# Mutating a nanobody against a Pedobacter FISUMP domain-containing protein

The target is a FISUMP domain-containing protein from an unclassified Pedobacter.

Target sequence, possibly a single domain: MKTKFLSLILFTLFLAVSCKKKDNPEPEKEPEKETPLEKITIGNKAYDVVKIGDQLWTNTNYSGEGGIWNDATTSKPEYGKFYTYEEVQQFALPSGWRVPTEADYRKLLASVGVTFKDGQWTNKEKLKSLTSKTNWNNIAGTNASGFDAHPGGYSINNTYPTGGSNAEFWTTSDKTFSIMEGGNLTSYNATFYAKSNQPDRFNVRFVKDVQ

Starting nanobody, numbered sequentially rather than by an antibody scheme: QVQLVESGGGLVQAGDSLRLSCAASGRLFDRSVMGWFRQALGKEREFVAVIIWGAGFTYYTDSVKGRFTISRDNAKNTVYLQMNSLKPEDTAVYYCARREVFDFNLLGKPDGYDYWGQGTQVTVSS

This is the structural model for those sequences.
């Protein structure tokens, strides 16, 4: 009785919540494994870790010392903080952990089946495995990889980021890695941007090689 | 300091093609957005097509998909709008627009763009 009515209540809430667009991305009811997430500690905060391919990745954006939140009230704490390139160069990380290189992000993409061939990215539909199920304006992710990229956006000239349409991360080089909603509103795009001359802030993730 | 200069407008018949050009002064950055809005007589300015300068990603309003193609030439600091299968409903002043940094939430909003050209008239007769 209670389980059936709980299912009915979930169905009712789902209908009330989902009556907008054709985004029905929820994975069906498979048995979920409740595996404890590995964590790392940076400063006095712990960050969850996920294995993707042969690397360990933080699955939340850094929110330690420095940087700015998404707005004055931290209305989207899941976006983490946004850091300047100079701040990123000063991070003290646990042994073996690093700010990702461009090669690390290319390896992340390859691990989910997205590769660069003939001057463009292939299999871009699989980018949804890297993106969060919520907070995207138009295209819900599946988070099948566990990377869980939220669309925090970026900060320009010390302004708060807008959010909702792209997830963008520092690399160790003069580039950022971006996943953004495509104009067709059915797929994402991914690219690397050169570091701009403007004071810009982006999210940060960390990576460690398994071996 | 950025100036945008459109060209290529004119009077054509339904079914014809036109190619608009917009030359930008000043440096375009990888995240810069350039593109086209249009304004028919008595109407508000509306989004047509934009391109992200570095990556080359393109976005179109629905009424022009399949008929219009936006492209760019990095060396000439120029964006193009190839307009095929023109209809009388495409009659408008076409404006080149530029935003320094792409923001999808502002893509179709004229007040989200930092620089504008003077416009070029496109008239499509039946």
């Amino acid at each position: 009785m209670k389980t059936k009515f709980l299912s009915l209540i979930l169905f009712t809430l789902f209908l009330a919540v989902s009556c907008k667009k054709k985004d029905n991305p929820e994975p069906e009811k498979e048995p979920e494994k409740e595996t404890p997430l590995e964590k790392i500690t940076i400063g006095n905060k712990a960050y969850d870790v996920v294995k993707i391919g042969d690397q360990l990745w933080t699955n939340t954006n850094y929110s330690g010392e420095g940087g700015i939140w998404n707005d004055a009230t931290t209305s989207k704490p899941e976006y983490g903080k946004f850091y300047t390139y100079e701040e990123v160069q000063q991070f003290a990380l646990p042994s073996g952990w690093r700010v990702p290189t461009e090669a690390d992000y290319r390896k992340l993409l390859a691990s989910v089946g997205v590769t660069f061939k003939d001057g463009q990215w292939t299999n871009k539909e699989k980018l949804k495995s890297l993106t969060s199920k919520t907070n995207w304006n138009n295209i819900a992710g599946t988070n099948a990889s566990g990377f869980d990229a939220h669309p925090g956006g970026y900060s320009i000239n010390n302004t708060y980021p807008t959010g909702g349409s792209n997830a963008e991360f520092w690399t160790t080089s003069d580039k950022t890695f971006s996943i953004m909603e495509g104009g067709n509103l059915t797929s994402y795009n991914a690219t690397f941007y050169a570091k701009s001359n403007q004071p810009d802030r982006f999210n940060v993730r960390f990576v460690k090689d398994v071996q | 300091q950025v100036q945008l200069v459109e060209s290529g407008g004119g009077l054509v018949q339904a079914g014809d093609s036109l190619r608009l050009s917009c030359a930008a002064s000043g440096r375009l950055f990888d995240r810069s957005v350039m593109g086209w809005f249009r304004q028919a007589l008595g109407k508000e300015r509306e989004f047509v097509a934009v391109i992200i300068w570095g990556a080359g990603f393109t976005y179109y309003t629905d009424s022009v998909k399949g008929r219009f193609t936006i492209s760019r030439d990095n060396a000439k600091n120029t964006v193009y709008l190839q307009m095929n299968s023109l209809k009388p409903e495409d009659t408008a002043v076409y404006y080149c627009a530029r935003r320094e940094v792409f923001d999808f939430n502002l893509l179709g909003k004229p007040d989200g763009y930092d620089y504008w050209g003077q416009g070029t008239q496109v008239t499509v007769s039946s």

Every structure and binding outcome here is a computed prediction, not a measurement.

## Phe57→Gln

Q: Phe57, in the binder's CDR2 loop, rests against the target's Met180, Asn189 and Thr191. What does Phe57→Gln do to the interaction?

A: It is predicted to loosen it. The mutant has no reliable pose, but a flexible polar amide is probably a poor substitute for a broad aromatic ring.

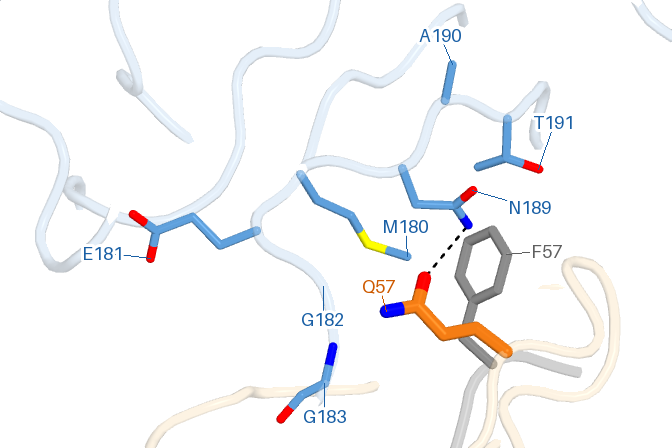
Phe57→Gln, with the old side chain in gray, the new one in orange and target residues, including Met180, Asn189 and Thr191, in blue. Throughout, dashed lines are the polar contacts of just the one model drawn; some don't hold up in repeat predictions, and the text doesn't count them.

## Arg31→Lys

Q: Arg31 in CDR1 forms a salt bridge with the target's Glu168, hydrogen-bonds to Thr176 and lies against Tyr193 and Phe202. Is binding enhanced by Arg31→Lys?

A: No, predicted binding is diminished, and the new contacts are uncertain. Lysine keeps the charge, so the site may also depend on arginine's reach and its flat, hydrogen-bonding guanidinium group.

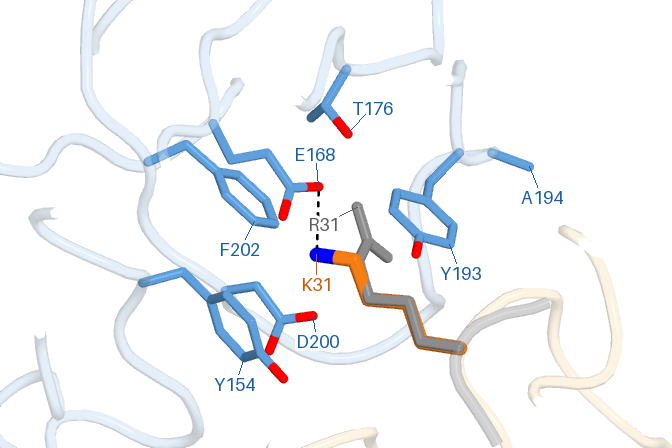
Arg31→Lys beside target Glu168, Thr176, Tyr193 and Phe202.

## Asp30→Ile

Q: Asp30 in CDR1 hydrogen-bonds to the backbone of target Ala194. If you tried Asp30→Ile, what would you anticipate?

A: A decline in computed binding. The mutant cannot be placed with confidence, but isoleucine's side chain cannot make that hydrogen bond, which is a plausible cause.

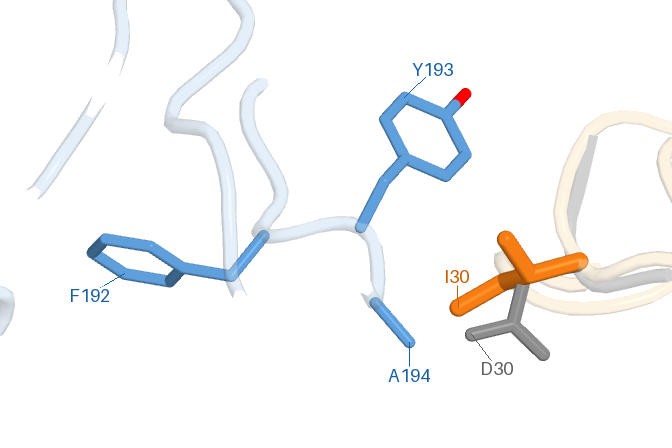
Asp30→Ile laid onto the parent's pose, near target Phe192, Tyr193 and Ala194.

## Ile52→Val

Q: Ile52 in CDR2 only grazes the target's Met180 and Tyr193. Does Ile52→Val make this a weaker binder?

A: Yes, the prediction is a weaker binder, with no trustworthy pose. Valine is one carbon smaller and may fall short of these residues or support the loop less well.

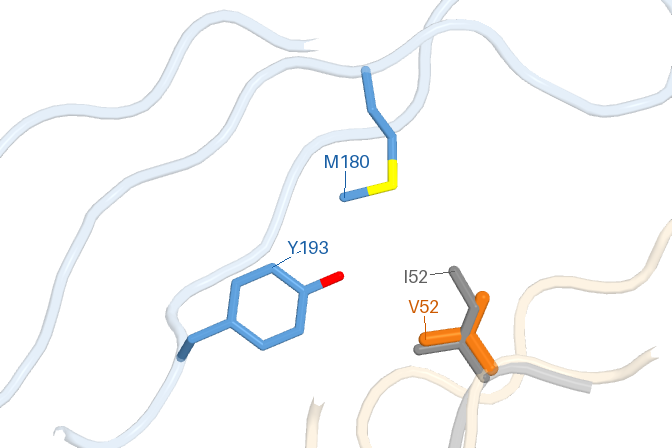
Ile52→Val with target Met180 and Tyr193.

## Phe57→Leu

Q: The binder's Phe57 ring covers target Met180, Asn189 and Thr191. Would you expect Phe57→Leu to loosen the hold?

A: Yes, the modelled hold loosens. Where leucine sits is unclear, but hydrophobicity alone seems insufficient here, which points to the ring's size or flatness.

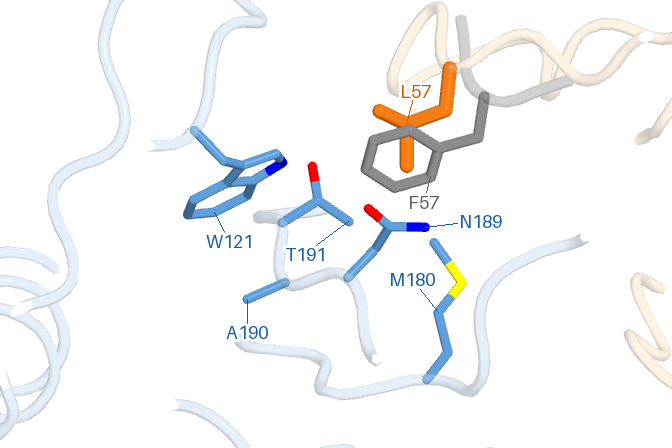
Phe57→Leu near target Met180, Asn189, Ala190 and Thr191.

## Phe57→Asn

Q: Phe57→Asn puts a short amide where the binder meets that same target patch. Is it something I'd regret ordering?

A: Probably, as predicted binding gets worse. No dependable pose emerges, but asparagine, like glutamine and leucine, lacks the aromatic face this patch appears to prefer.

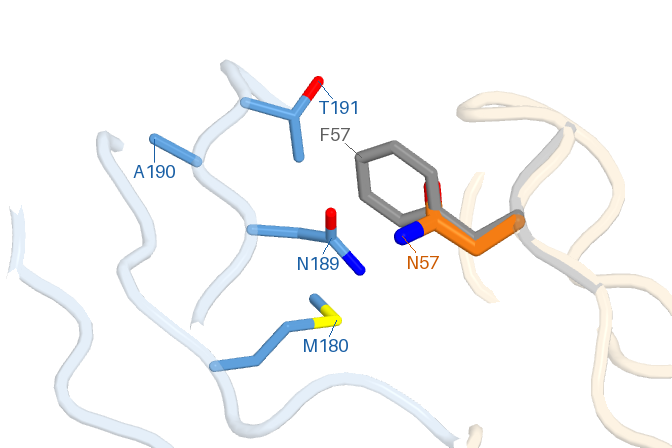
Phe57→Asn laid onto the parent's pose, with target Met180, Asn189 and Thr191.

## Arg31→Leu

Q: The binder's Arg31 pairs with target Glu168 and also contacts Thr176, Tyr193 and Phe202. What does Arg31→Leu do to the interaction?

A: It loosens the predicted interaction and leaves the geometry unresolved. Leucine might suit the aromatic neighbours, but giving up the salt bridge and hydrogen bond likely costs more.

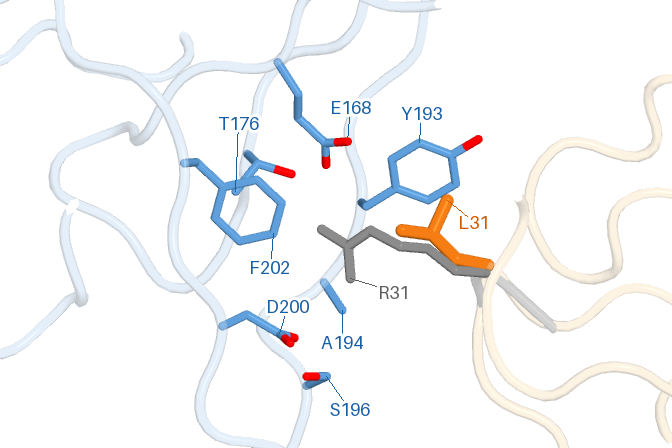
Arg31→Leu laid onto the parent's pose, among target Glu168, Thr176, Tyr193 and Phe202.

## Val101→Lys

Q: Val101 in CDR3 nestles against the target's Tyr154 and Ile156. Does Val101→Lys enhance binding?

A: No, computed binding is diminished. The pose is too uncertain to read, though a long, charged side chain is presumably costly to bury against these largely nonpolar partners.

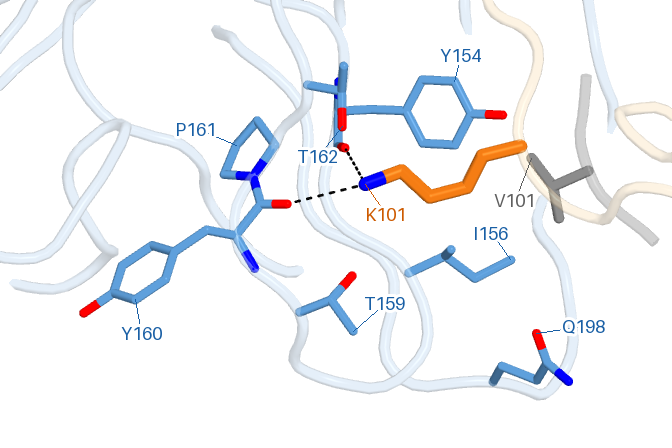
Val101→Lys near target Tyr154, Ile156 and Thr162.

## Tyr59→Arg

Q: Tyr59 in CDR2 hydrogen-bonds to the backbone of target Glu181 and lies across Gly182 and Gly183. What outcome would you anticipate from Tyr59→Arg?

A: A predicted decline, without a clear pose. Glycines leave the backbone exposed, and a rigid ring may cover it better than flexible arginine does. The starting design is still the parent.

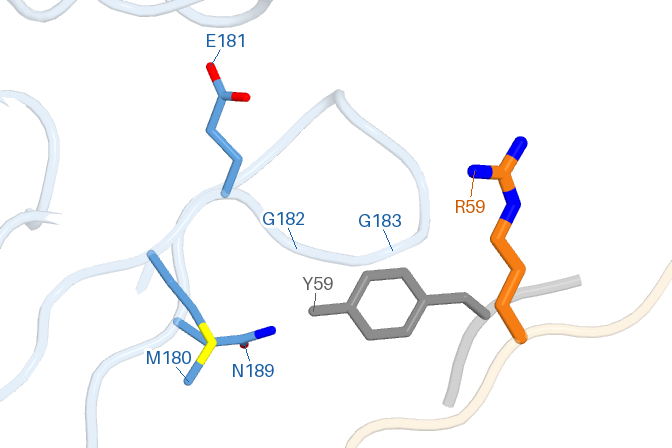
Tyr59→Arg alongside target Glu181, Gly182 and Gly183.

## Ala55→Ser

Q: Ala55 in CDR2 touches the target's Thr191. Could you tell me whether Ala55→Ser weakens the binder?

A: It is predicted to be stronger, in fact. Ser55 keeps the Thr191 contact and now both touches and hydrogen-bonds to target Tyr193. The hydroxyl seems to reach a new partner while adding little bulk. This mutant becomes the parent.

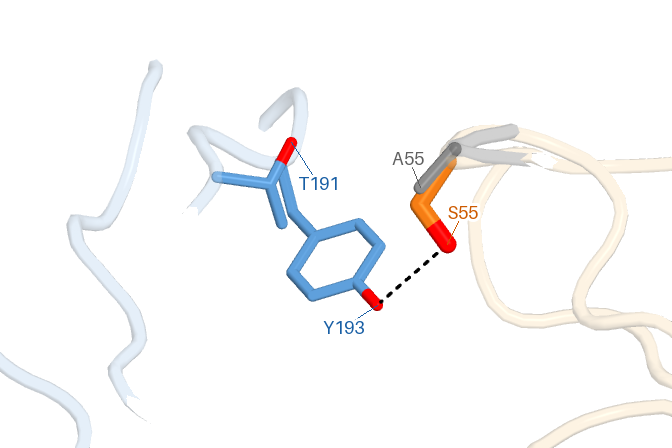
Ala55→Ser with target Thr191 and Tyr193.

## Phe102→Thr

Q: In this parent, CDR3's Phe102 leans on target Tyr154 and Tyr193, and its backbone hydrogen-bonds to Tyr154. Would you expect Phe102→Thr to loosen the hold?

A: Yes, the predicted hold is far looser. The new contacts cannot be assigned reliably, but threonine is probably too small to replace the ring's packing against the tyrosines.

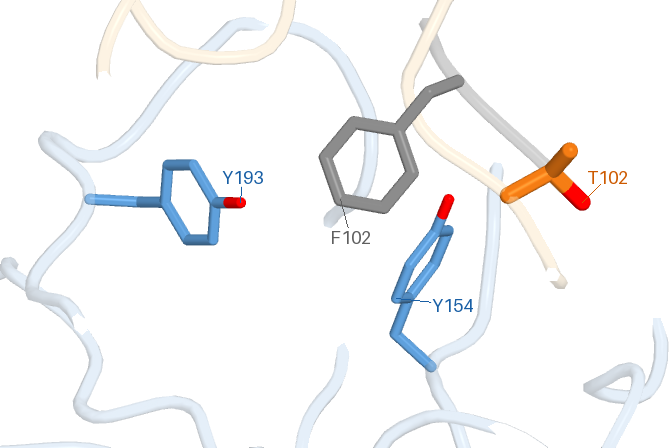
Phe102→Thr with target Tyr154 and Tyr193.

## Phe57→Gln revisited

Q: With Ser55 in place, the binder's Phe57 contacts target Met180, Asn189, Ala190 and Thr191. Would I regret ordering Phe57→Gln now?

A: Probably, since computed binding gets much worse and no convincing pose is found. The serine nearby apparently cannot compensate for losing the ring.

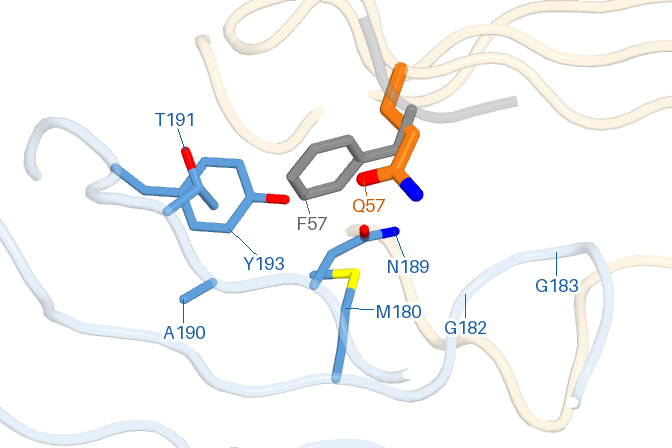
Phe57→Gln among target Met180, Asn189, Ala190 and Thr191.

## Thr58→Ser

Q: Thr58 in CDR2 makes only glancing contact with target Gly183. What does Thr58→Ser do to the interaction?

A: It tightens the predicted interaction. Ser58 is just as marginal a neighbour of Gly183, so the contacts do not explain the gain. The parent now carries Ala55→Ser/Thr58→Ser.

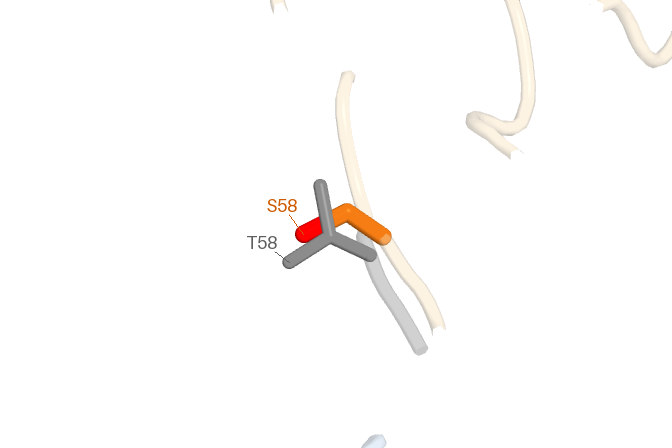
Thr58→Ser, with no target residue close enough to be drawn.

## Phe57→Leu revisited

Q: Next to Ser58, the binder's Phe57 still sits on target Met180, Asn189, Ala190 and Thr191. Is binding enhanced by Phe57→Leu in this parent?

A: No, predicted binding is greatly diminished. The pose is again uncertain, and the result fits the idea that a branched aliphatic side chain cannot cover this surface as a ring does.

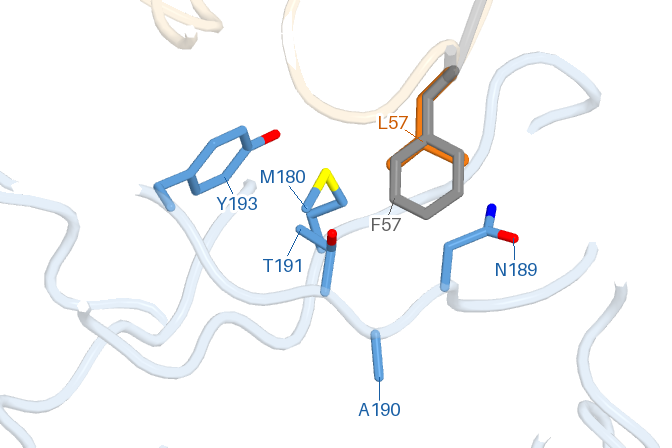
Phe57→Leu beside target Met180, Asn189, Ala190, Thr191 and Tyr193.

## Phe104→Thr

Q: Phe104 in CDR3 presses against the target's Ser165, Asn166 and Met180. If you tried Phe104→Thr, what would you anticipate?

A: A large predicted improvement. Thr104 hydrogen-bonds to target Asn137, Asn138, Ser165 and Glu181. It also bonds to Ser165 through its backbone and fits against Ser165 and Leu185. A small hydroxyl-bearing residue likely satisfies this polar site in a way phenylalanine cannot.

The pose shifts too, so some of the gain may arise elsewhere. In CDR1, Phe29 gains contact with target Ser196, Asp30 with target Tyr193 and Arg31 with target Tyr154. Meanwhile, the binder's Tyr59 leaves target Gly183, and its Phe102 ring leaves target Tyr154 and Tyr193. Thr104 joins both serines in the parent.

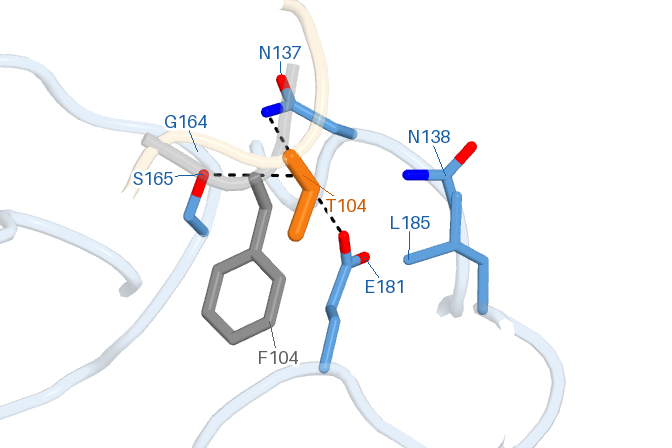
Phe104→Thr with the old binder laid onto the new pose, among target Asn137, Asn138, Ser165, Glu181 and Leu185.

## Asn105→Leu

Q: Asn105 in CDR3 touches target Asn137 and hydrogen-bonds to it. Does Asn105→Leu make a weaker binder?

A: No, it is predicted to be about equivalent. Leu105 keeps the contact but loses the hydrogen bond, which may be dispensable because the binder's Thr104 also bonds to Asn137. The parent keeps Asn105.

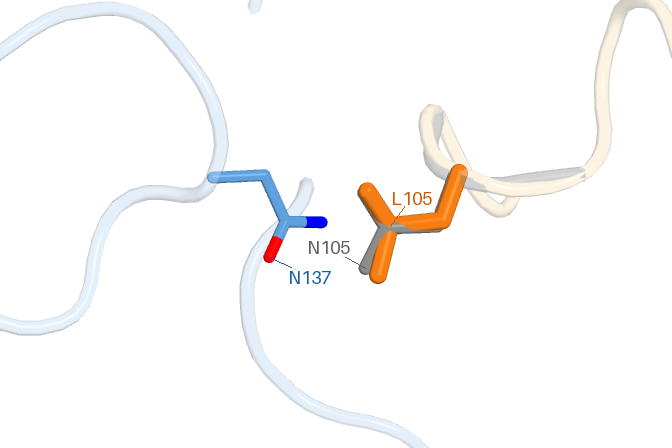
Asn105→Leu next to target Asn137.

## Val101→Ile

Q: The binder's Val101 still rests on target Tyr154 and Ile156. Would you expect Val101→Ile to loosen the hold?

A: No, the modelled hold is essentially unchanged. Isoleucine meets the same partners. Given the lysine result, the site seems to favor nonpolar character without rewarding an extra carbon. Val101 stays.

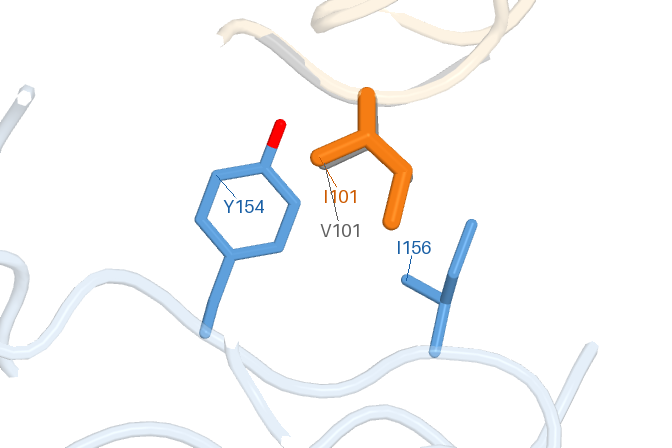
Val101→Ile with target Tyr154 and Ile156.

## Phe102→Val

Q: The binder's Phe102 now lies against target Ser165 and Met180, with its backbone still bonded to Tyr154. Is Phe102→Val an order I'd regret?

A: Probably, because predicted binding gets far worse. Val102 keeps the backbone bond but loses the side-chain packing. The CDR1 contacts that arrived with Thr104 also disappear.

The binder's Tyr59 regains target Gly183 and bonds to Asn189, and its Asn105 bonds to target Ser165, but these apparently do not compensate. Together with the threonine result, this suggests that the bulky ring helps seat the whole binder. Phe102 stays.

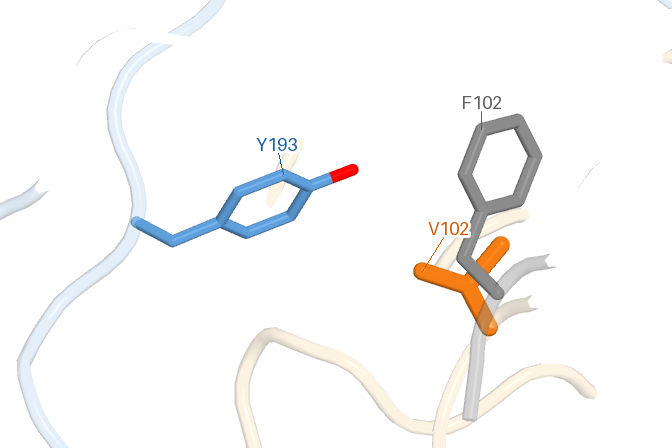
Phe102→Val with the old binder laid onto the new pose, near target Tyr193.

## Putting the mutations together

The best design carries Ala55→Ser/Thr58→Ser/Phe104→Thr. It has a confidently modelled interface and is predicted to bind far better than the starting nanobody.

Final sequence: QVQLVESGGGLVQAGDSLRLSCAASGRLFDRSVMGWFRQALGKEREFVAVIIWGSGFSYYTDSVKGRFTISRDNAKNTVYLQMNSLKPEDTAVYYCARREVFDTNLLGKPDGYDYWGQGTQVTVSS

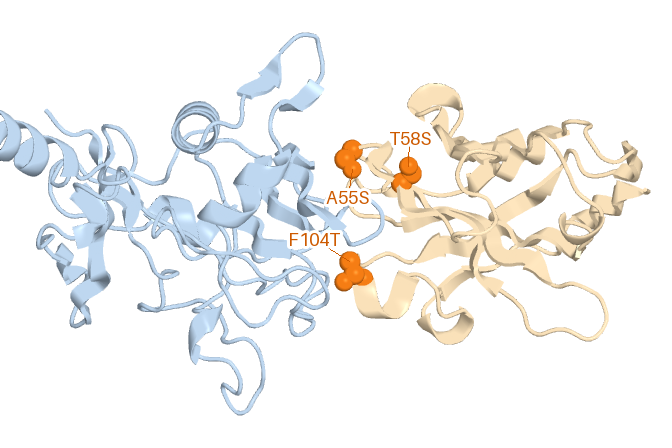
The final complex, with the target in pale blue, the binder in pale orange and the mutated side chains as orange spheres.

## What this target wants from a binder

The predictions favor keeping phenylalanine at binder positions 57 and 102, both of which meet target Met180 in the final model. Position 101 suits valine or isoleucine against target Tyr154 and Ile156. In CDR1, arginine at 31 is favored for target Glu168 and its aromatic surroundings, as is aspartate at 30 for the backbone of target Ala194. In CDR2, Ile52 and Tyr59 each outperform the one alternative tried.

Small hydroxyl-bearing side chains are favored where they find hydrogen-bond partners: serine at 55 beside target Tyr193 and, above all, threonine at 104 among target Asn137, Asn138, Ser165 and Glu181. Serine at 58 also helps predicted binding, for no clear structural reason, while position 105 tolerates leucine.

The changes to avoid, as modelled, are smaller nonaromatic residues at binder positions 57 and 102, lysine at 101, and either lysine or leucine at 31. Judge each position by its surroundings, since the same phenylalanine-to-threonine swap brings a large predicted loss at 102 and a large predicted gain at 104.